# Side-chain swaps in an antibody Fv directed at a DUF2384 protein

The target was a DUF2384 domain-containing protein from Marinobacter sp. NP-4(2019), possibly represented here by a single domain. The site comprised helical residues E39, L40, F41, W51, L80 and R83 to H86, together with loop residues S42, D44, E54 to G58, G87 and I88. None of the antibodies was made or assayed, and all structures and binding effects are computed predictions.

Target sequence: MPRTLQPRIHNLPSALRGAEMNTEDFEKLQAQAYAEVLELFSYDANEVDKWLLERVRGLNYMTPKEALQSEEGISKLRTLIGRLQHGIPT

Starting Fv: VH: QVQLLESGAELARPGASVKLSCKASGYTLSDHYFQWVRQRPGQGLEWIGAIDEGYSFIRYSQKFKGKATLTADTSSSTASMQLSSLASEDSAVYYCARQYYTIAYWGQGTSVTVSS VL: DIQMTQSPSSLSASLGGKVTITCKANQDLGNLVAWYQHKPGKGPRLLIYYASKLASGISSRFSGSGSGRDYSFSISNLEPEDAATYYCLQNYAALYTFGGGTKLEIK

Predicted structure:
Amino acid sequence: MPRTLQPRIHNLPSALRGAEMNTEDFEKLQAQAYAEVLELFSYDANEVDKWLLERVRGLNYMTPKEALQSEEGISKLRTLIGRLQHGIPT
Amino acid sequence: QVQLLESGAELARPGASVKLSCKASGYTLSDHYFQWVRQRPGQGLEWIGAIDEGYSFIRYSQKFKGKATLTADTSSSTASMQLSSLASEDSAVYYCARQYYTIAYWGQGTSVTVSS
Amino acid sequence: DIQMTQSPSSLSASLGGKVTITCKANQDLGNLVAWYQHKPGKGPRLLIYYASKLASGISSRFSGSGSGRDYSFSISNLEPEDAATYYCLQNYAALYTFGGGTKLEIK
Repeated sequence: MPRTLQPRIHNLPSALRGAEMNTEDFEKLQAQAYAEVLELFSYDANEVDKWLLERVRGLNYMTPKEALQSEEGISKLRTLIGRLQHGIPT
Repeated sequence: QVQLLESGAELARPGASVKLSCKASGYTLSDHYFQWVRQRPGQGLEWIGAIDEGYSFIRYSQKFKGKATLTADTSSSTASMQLSSLASEDSAVYYCARQYYTIAYWGQGTSVTVSS
Repeated sequence: DIQMTQSPSSLSASLGGKVTITCKANQDLGNLVAWYQHKPGKGPRLLIYYASKLASGISSRFSGSGSGRDYSFSISNLEPEDAATYYCLQNYAALYTFGGGTKLEIK
């Protein structure tokens, strides 16, 4: 790992730097959530595009596109997808 | 225990429209996902579509696009299906149902008869 | 659209016996298959979901199995009340498909 401006941080193992997800892992998570949205809509890209931009009451009026921008939003979205596709116990 | 109260039988002429309703009761308010299914005389079950108004989620079987229009009012736990441009092949028993893991709780069905 | 081919279309069996009904999909369903009992004048009744899980309040005489594209449903120790039409349903995507149905007669 490259050194930063704060040397004490440089020597911490990745597991001890807190819960921050690196960019590559987040992008993989985001891609998987998007693939699950596509699957929910039977790969109907037009319906996915419309839904991604709707303010969804069950997402506290967040759009699914906005939800895809954070770990918390993705978690809410994947829970929603499970309910809509078939009953995942809540 | 979920109970589904469906609207009464419909008699219609070809080309008309009807609106079927379905009210859920005895259920927690955490899930308002309604399903619609029909059975024509002598035929199997056909999935029509599904709606969850709270998630802005509506899906139709390809066969029923343009035929069926689904709406719901989550505050009254009521789902509705409008069937347009009725033809004799639309004569059937129409079921509403609620999701729990899959389509789990079914109404008793609403008969629609289309005759000239 | 996902297609479900259900076999057989009709079946006759004796009390106390066992029957097996199959559904084959045109794609992998990830075990997102349910089985229903339907009797005239009543709404369908959920028996099995997620290919093999027994629904609440349903007798363990009903069972399901399978994976991928091939799914089976069985009734053991047949009772007179098992006379009905049985359907598989794929719920893999939010565009569901029923199989064609199997009418079971108890002789």

The prefixes H: and L: mark the antibody's heavy and light chains, and target residues have no prefix. Numbering runs sequentially along each chain rather than by an antibody convention. Each step was compared with the parent sequence, meaning the best design up to that point.

## CDR-H2 and CDR-H3 around L84 and G87

Step 1 combined H:F57W in CDR-H2 with H:Y101L in CDR-H3, and predicted affinity fell sharply. H:F57 had rested against the hydrophobic L40, F41 and L84, while H:Y101 had touched P89 and shared a backbone hydrogen bond with G87. The variant could not be placed reliably. Tryptophan may have been too bulky for the patch, but the two effects could not be separated.

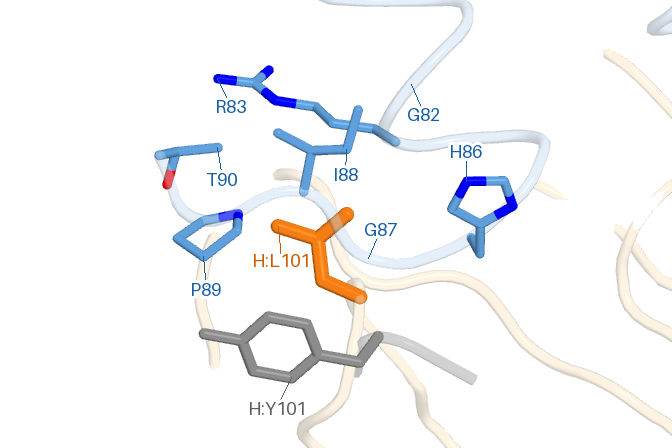
H:Y101L, overlaid on the parent pose near G87, I88 and P89, with the old side chain gray, the new one orange and target residues blue. Dashes in these pictures mark polar contacts in a single prediction; the discussion ignores those that don't recur across predictions.

In step 2, H:E53G in CDR-H2 and H:Y100K in CDR-H3 made the antibody much less likely to bind, by the model. H:E53 had formed a salt bridge with R57, whereas H:Y100 had only grazed G87. No dependable pose emerged. Both swaps made the binder more positive at a site bearing R57 and R83, which plausibly worked against it.

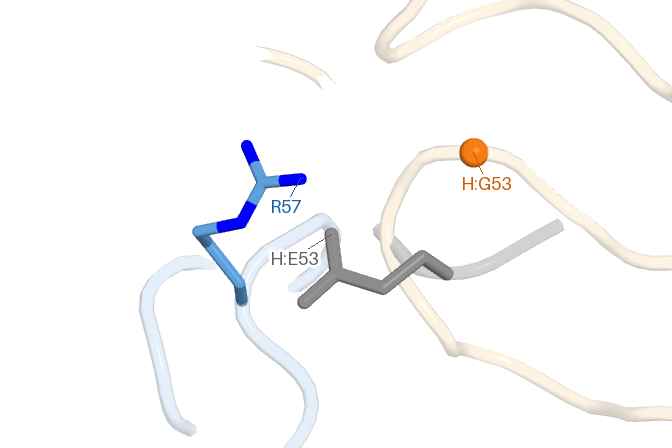
H:E53G, overlaid on the parent pose beside R57.

Step 3, H:Y101D alone, was predicted to be roughly neutral, and the parent sequence was retained. The pose shifted, and the tyrosine's contact with P89 and backbone bond to G87 gave way to marginal contacts with G87, I88 and P89. The ring therefore appeared dispensable in this background.

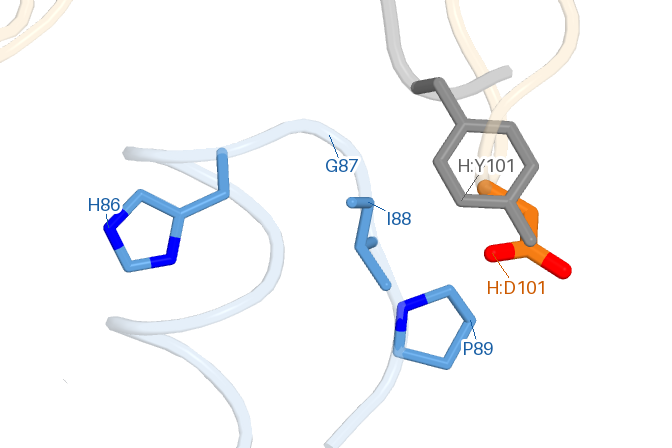
H:Y101D with H86, G87, I88 and P89.

Step 4 paired H:D52N in CDR-H2 with H:Y100D; the modelled interaction became much stronger, and both swaps were carried forward. H:N52 lay against L84 as the aspartate had, while H:D100 hydrogen-bonded to R83 through its backbone. H:Y33 and the H:Q99 backbone also engaged R83, although hydrogen bonds from H:Y55 to R83 and from H:R59 to F41 were lost. Removing a charge beside a leucine and adding an acid near an arginine could each have helped.

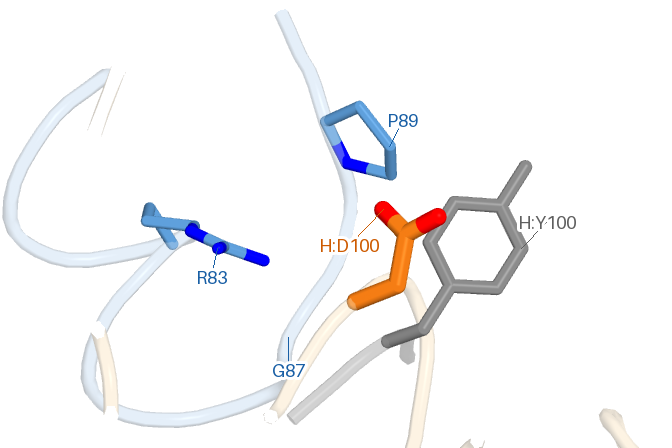
H:Y100D with R83, G87 and P89.

With H:N52S and H:R59Y, both in CDR-H2, the step 5 variant was predicted to bind far more weakly. H:N52 had contacted L84, and H:R59 had lain against F41 while hydrogen-bonding to the L40 backbone. The new complex was too uncertain to interpret. Serine may have covered L84 less well, and tyrosine may have been unable to reproduce arginine's flexible reach.

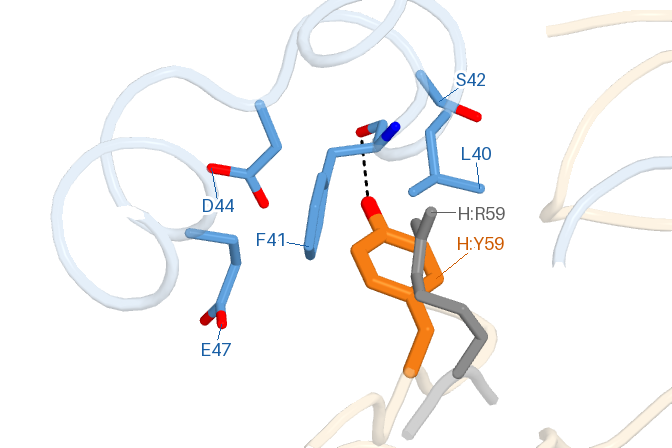
H:R59Y with L40, F41, S42, D44 and E47.

## CDR-H2 between F41 and G58

Step 6 introduced H:G54P and H:Y55I at the tip of CDR-H2, and the modelled interaction weakened. H:P54 touched R57 and kept glycine's backbone bond to G58, but not the one to R57. H:I55 retained the backbone bond to W51 but lay against I81 and L84, where tyrosine had spanned V56, G58, L80, R83 and L84. The pose shifted, and H:R59 gained a salt bridge with D44 while H:D31 lost one with R83. A compact, branched side chain probably filled this broad surface less well than a ring.

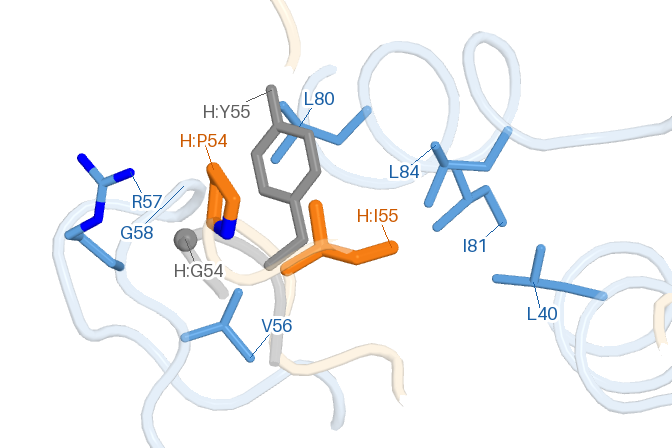
H:G54P and H:Y55I with V56, R57, G58, L80, I81 and L84.

The step 7 pair, H:F57W and H:R59P, was predicted to be strongly deleterious. Both positions had faced L40 and F41, and the variant found no credible placement. Proline lacked arginine's hydrogen-bond donors and may have distorted the backbone. Tryptophan had now featured in two unfavorable pairs, though never alone.

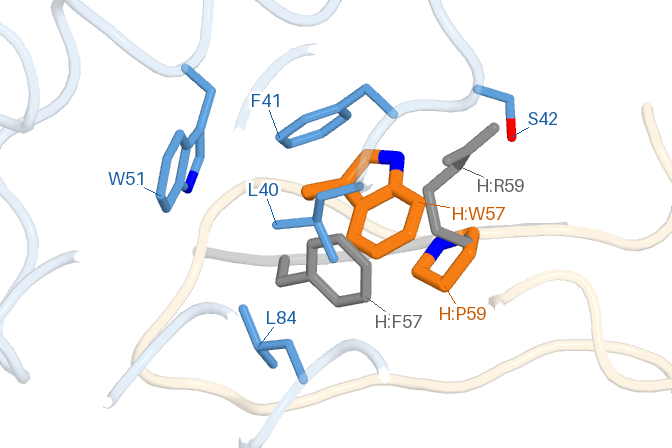
H:F57W and H:R59P, overlaid on the parent pose near L40, F41, W51 and L84.

Predicted affinity rose with H:G54F in step 8, and this variant became the parent sequence. The phenyl ring lay across R57 and G58, and the backbone bond to G58 survived while that to R57 did not. H:R59 switched its hydrogen bond from L40 to F41, and H:Y33 and H:Q99 loosened their hold on R83. The gain probably came from covering a surface that glycine had left open, since arginine offers a good face for an aromatic ring.

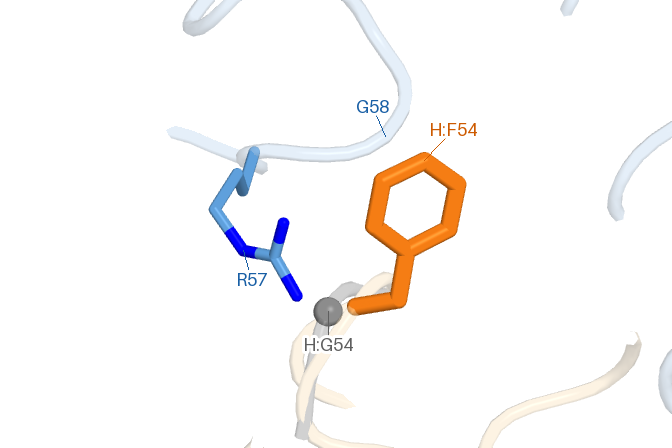
H:G54F with R57 and G58.

## CDR-H1 and the loop contacts near R83 and W51

Step 9 changed CDR-H1 with H:D31G and H:Y33K, and the antibody was predicted to bind much more weakly. H:D31 had touched I88, whereas glycine made no lasting contact. In a shifted pose, H:K33 hydrogen-bonded to the L84 backbone in place of the tyrosine's close contact with that residue. Lost nonpolar contact and added positive charge near R83 were both plausible causes.

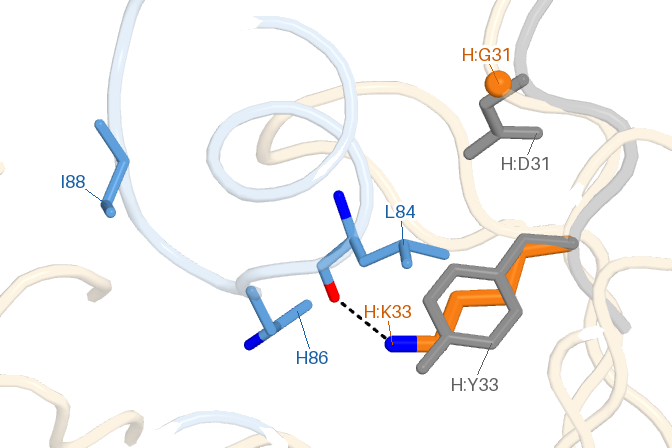
H:D31G and H:Y33K with L84, H86 and I88.

H:S56D in CDR-H2 and L:L95P in CDR-L3, combined in step 10, caused a large fall in predicted affinity. H:S56 had bonded to W51 through its backbone, and L:L95 had rested against S42. The variant's position on the target remained unresolved. Aspartate may have been repelled by the nearby E54, or proline may have reshaped the light-chain loop.

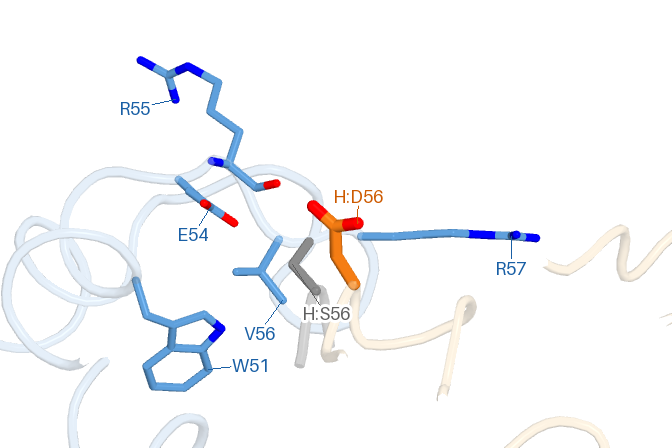
H:S56D with W51, E54, R55, V56 and R57.

Step 11, H:S56A with H:Q99N in CDR-H3, was predicted to be beneficial, and both swaps entered the parent sequence. Alanine preserved the backbone bond to W51, and asparagine, like glutamine before it, met the target only lightly. Elsewhere, H:Y33 reached G87, H:Y101 regained its backbone bond to G87, H:R59 returned to the L40 backbone, and L:L32 lost contact with H86. The smaller side chains may have let the loops settle better, although their own contacts did not explain the gain.

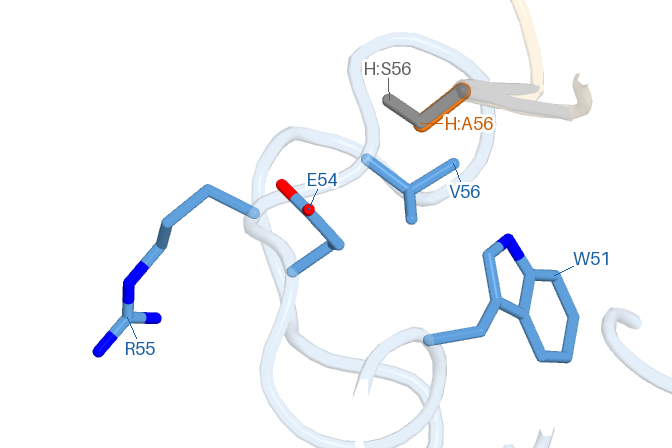
H:S56A with W51, E54, R55 and V56.

Step 12 lengthened a CDR-H1 acid with H:D31E, and the modelled interaction got weaker. Glutamate kept the salt bridge that aspartate made with R83 in this parent and added contact with R83 and I88, while H:Y33 lost touch with G87. The contacts offered no clear explanation, though a longer side chain can cost more to immobilize.

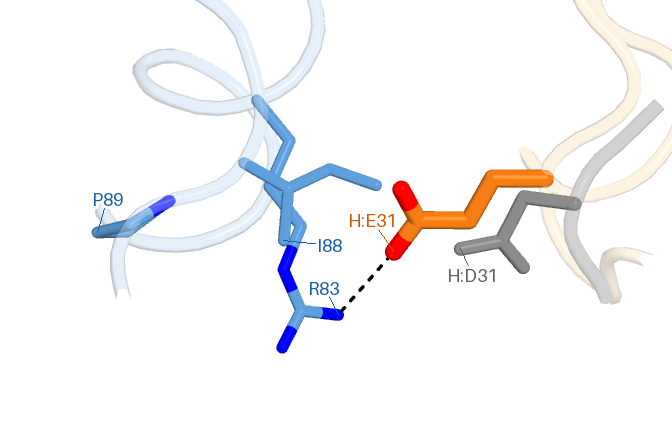
H:D31E with R83, I88 and P89.

## The surfaces around L84 and the W51–G58 segment

In step 13, H:Y33S and H:F57L left the antibody far less likely to bind, by the model. Serine scarcely reached L84, where tyrosine had covered both L84 and G87. Leucine kept contact with F41 and L84 but exchanged L40 for W51. The hydrogen bonds of H:Y55 to R83, H:R59 to L40 and H:Y101 to G87 disappeared, despite new light-chain contacts. Removing both rings probably left the hydrophobic center underfilled.

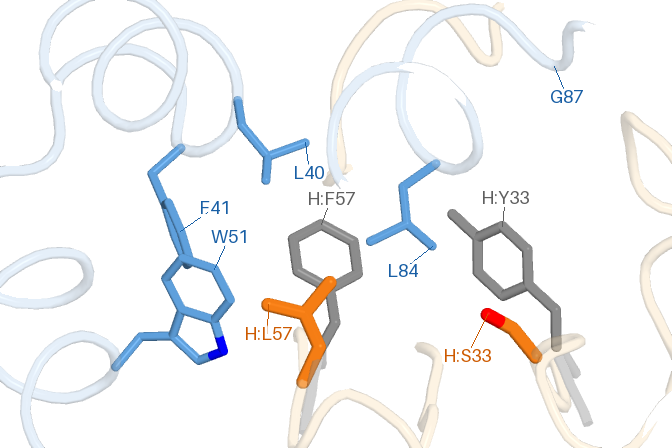
H:Y33S and H:F57L with L40, F41, W51, L84 and G87.

Step 14 brought together H:Y33L and H:F54Y, and predicted affinity declined. H:Y54 reproduced the phenylalanine's contacts with R57 and G58, whereas H:L33 reached L84 but not G87. H:Y101 also lost its bond to G87, while H:R59 moved from L40 toward F41 and D44. These changes pointed tentatively to H:Y33L, although neither swap was isolated.

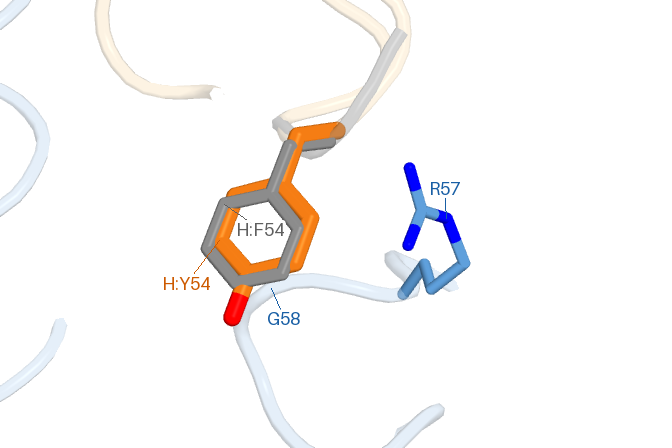
H:F54Y with R57 and G58.

H:Y55F, the sole swap in step 15, was predicted to be strongly deleterious. The ring still covered G58, L80 and L84, added contact with V56 and R83, and kept its backbone bond to W51. However, the hydrogen bond to R83 was gone, as were the G87 contacts of H:Y33 and H:Y101. The hydroxyl thus appeared important in this parent, perhaps for positioning the loops, although step 4 had improved the prediction while losing the same bond.

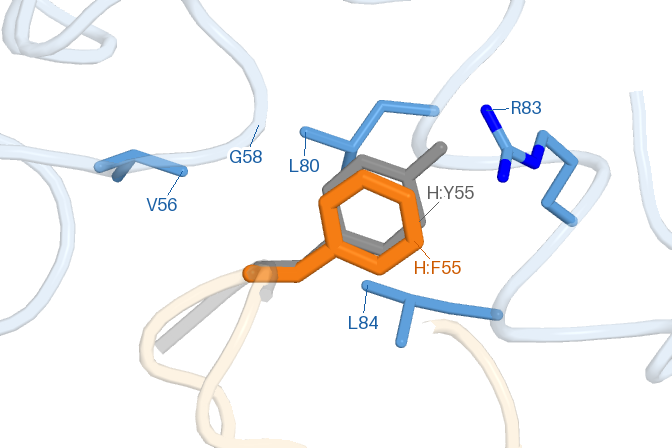
H:Y55F with V56, G58, L80, R83 and L84.

Step 16 combined H:A56L with L:A94Y in CDR-L3, and the modelled interaction became much weaker. Leucine contacted E54 and V56 but gave up the backbone bond to W51. Tyrosine pressed against L40, L84 and Q85, where alanine had only skimmed L40 and L84, and H:Y101 lost its bond to G87. The added bulk may have pushed the loops out of position.

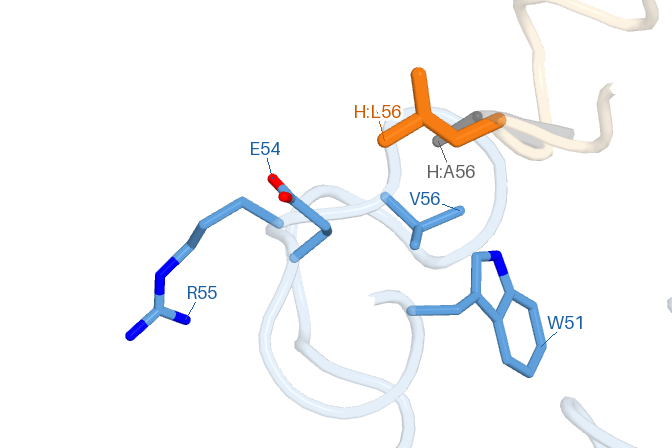
H:A56L with W51, E54, R55 and V56.

## The resulting interface

The best design came from step 11 and carried H:D52N, H:G54F, H:S56A, H:Q99N and H:Y100D. It was predicted to bind far more tightly than the starting Fv, with a confidently modelled interface.

Final Fv: VH: QVQLLESGAELARPGASVKLSCKASGYTLSDHYFQWVRQRPGQGLEWIGAINEFYAFIRYSQKFKGKATLTADTSSSTASMQLSSLASEDSAVYYCARNDYTIAYWGQGTSVTVSS VL: DIQMTQSPSSLSASLGGKVTITCKANQDLGNLVAWYQHKPGKGPRLLIYYASKLASGISSRFSGSGSGRDYSFSISNLEPEDAATYYCLQNYAALYTFGGGTKLEIK

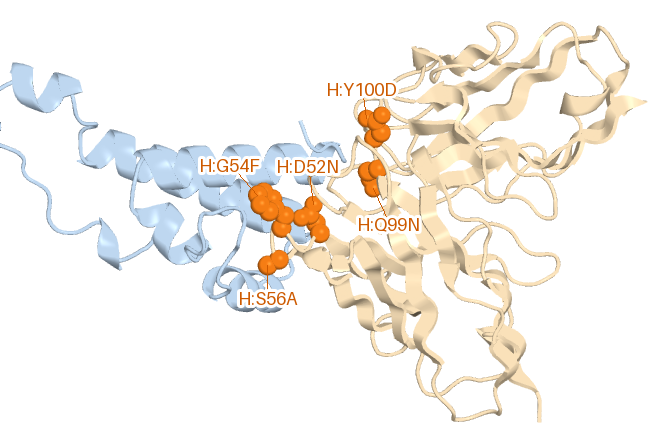
The whole final complex, with the target pale blue, the binder pale orange and side chains that differ from the start as orange spheres.

The predictions favored an aromatic heavy-chain core around L84: H:Y33 toward G87, H:F57 against L40 and F41, and H:Y55 over L80 with its hydroxyl available to R83. The support for H:Y55 was the most direct, since H:Y33 and H:F57 were changed only in pairs. A further ring, H:F54, was favored over R57 and G58.

Around this core, the preferred design offered acids to the target's arginines, H:D31 to R83 and H:E53 to R57. It had a neutral H:N52 beside L84, an acidic H:D100, a small H:A56 whose backbone bonded to W51, and H:R59 reaching L40 to S42. L:Y92 supplied a hydrogen bond to E39, and the side chain at H:101 appeared less critical.

The predictions argued against removing the H:Y55 hydroxyl or lengthening H:D31. On the less certain evidence of paired swaps, they also disfavored replacing H:Y33, H:F57 or H:R59, adding positive charge near the arginines, placing bulk or an acid at H:56, and introducing proline into the contact loops.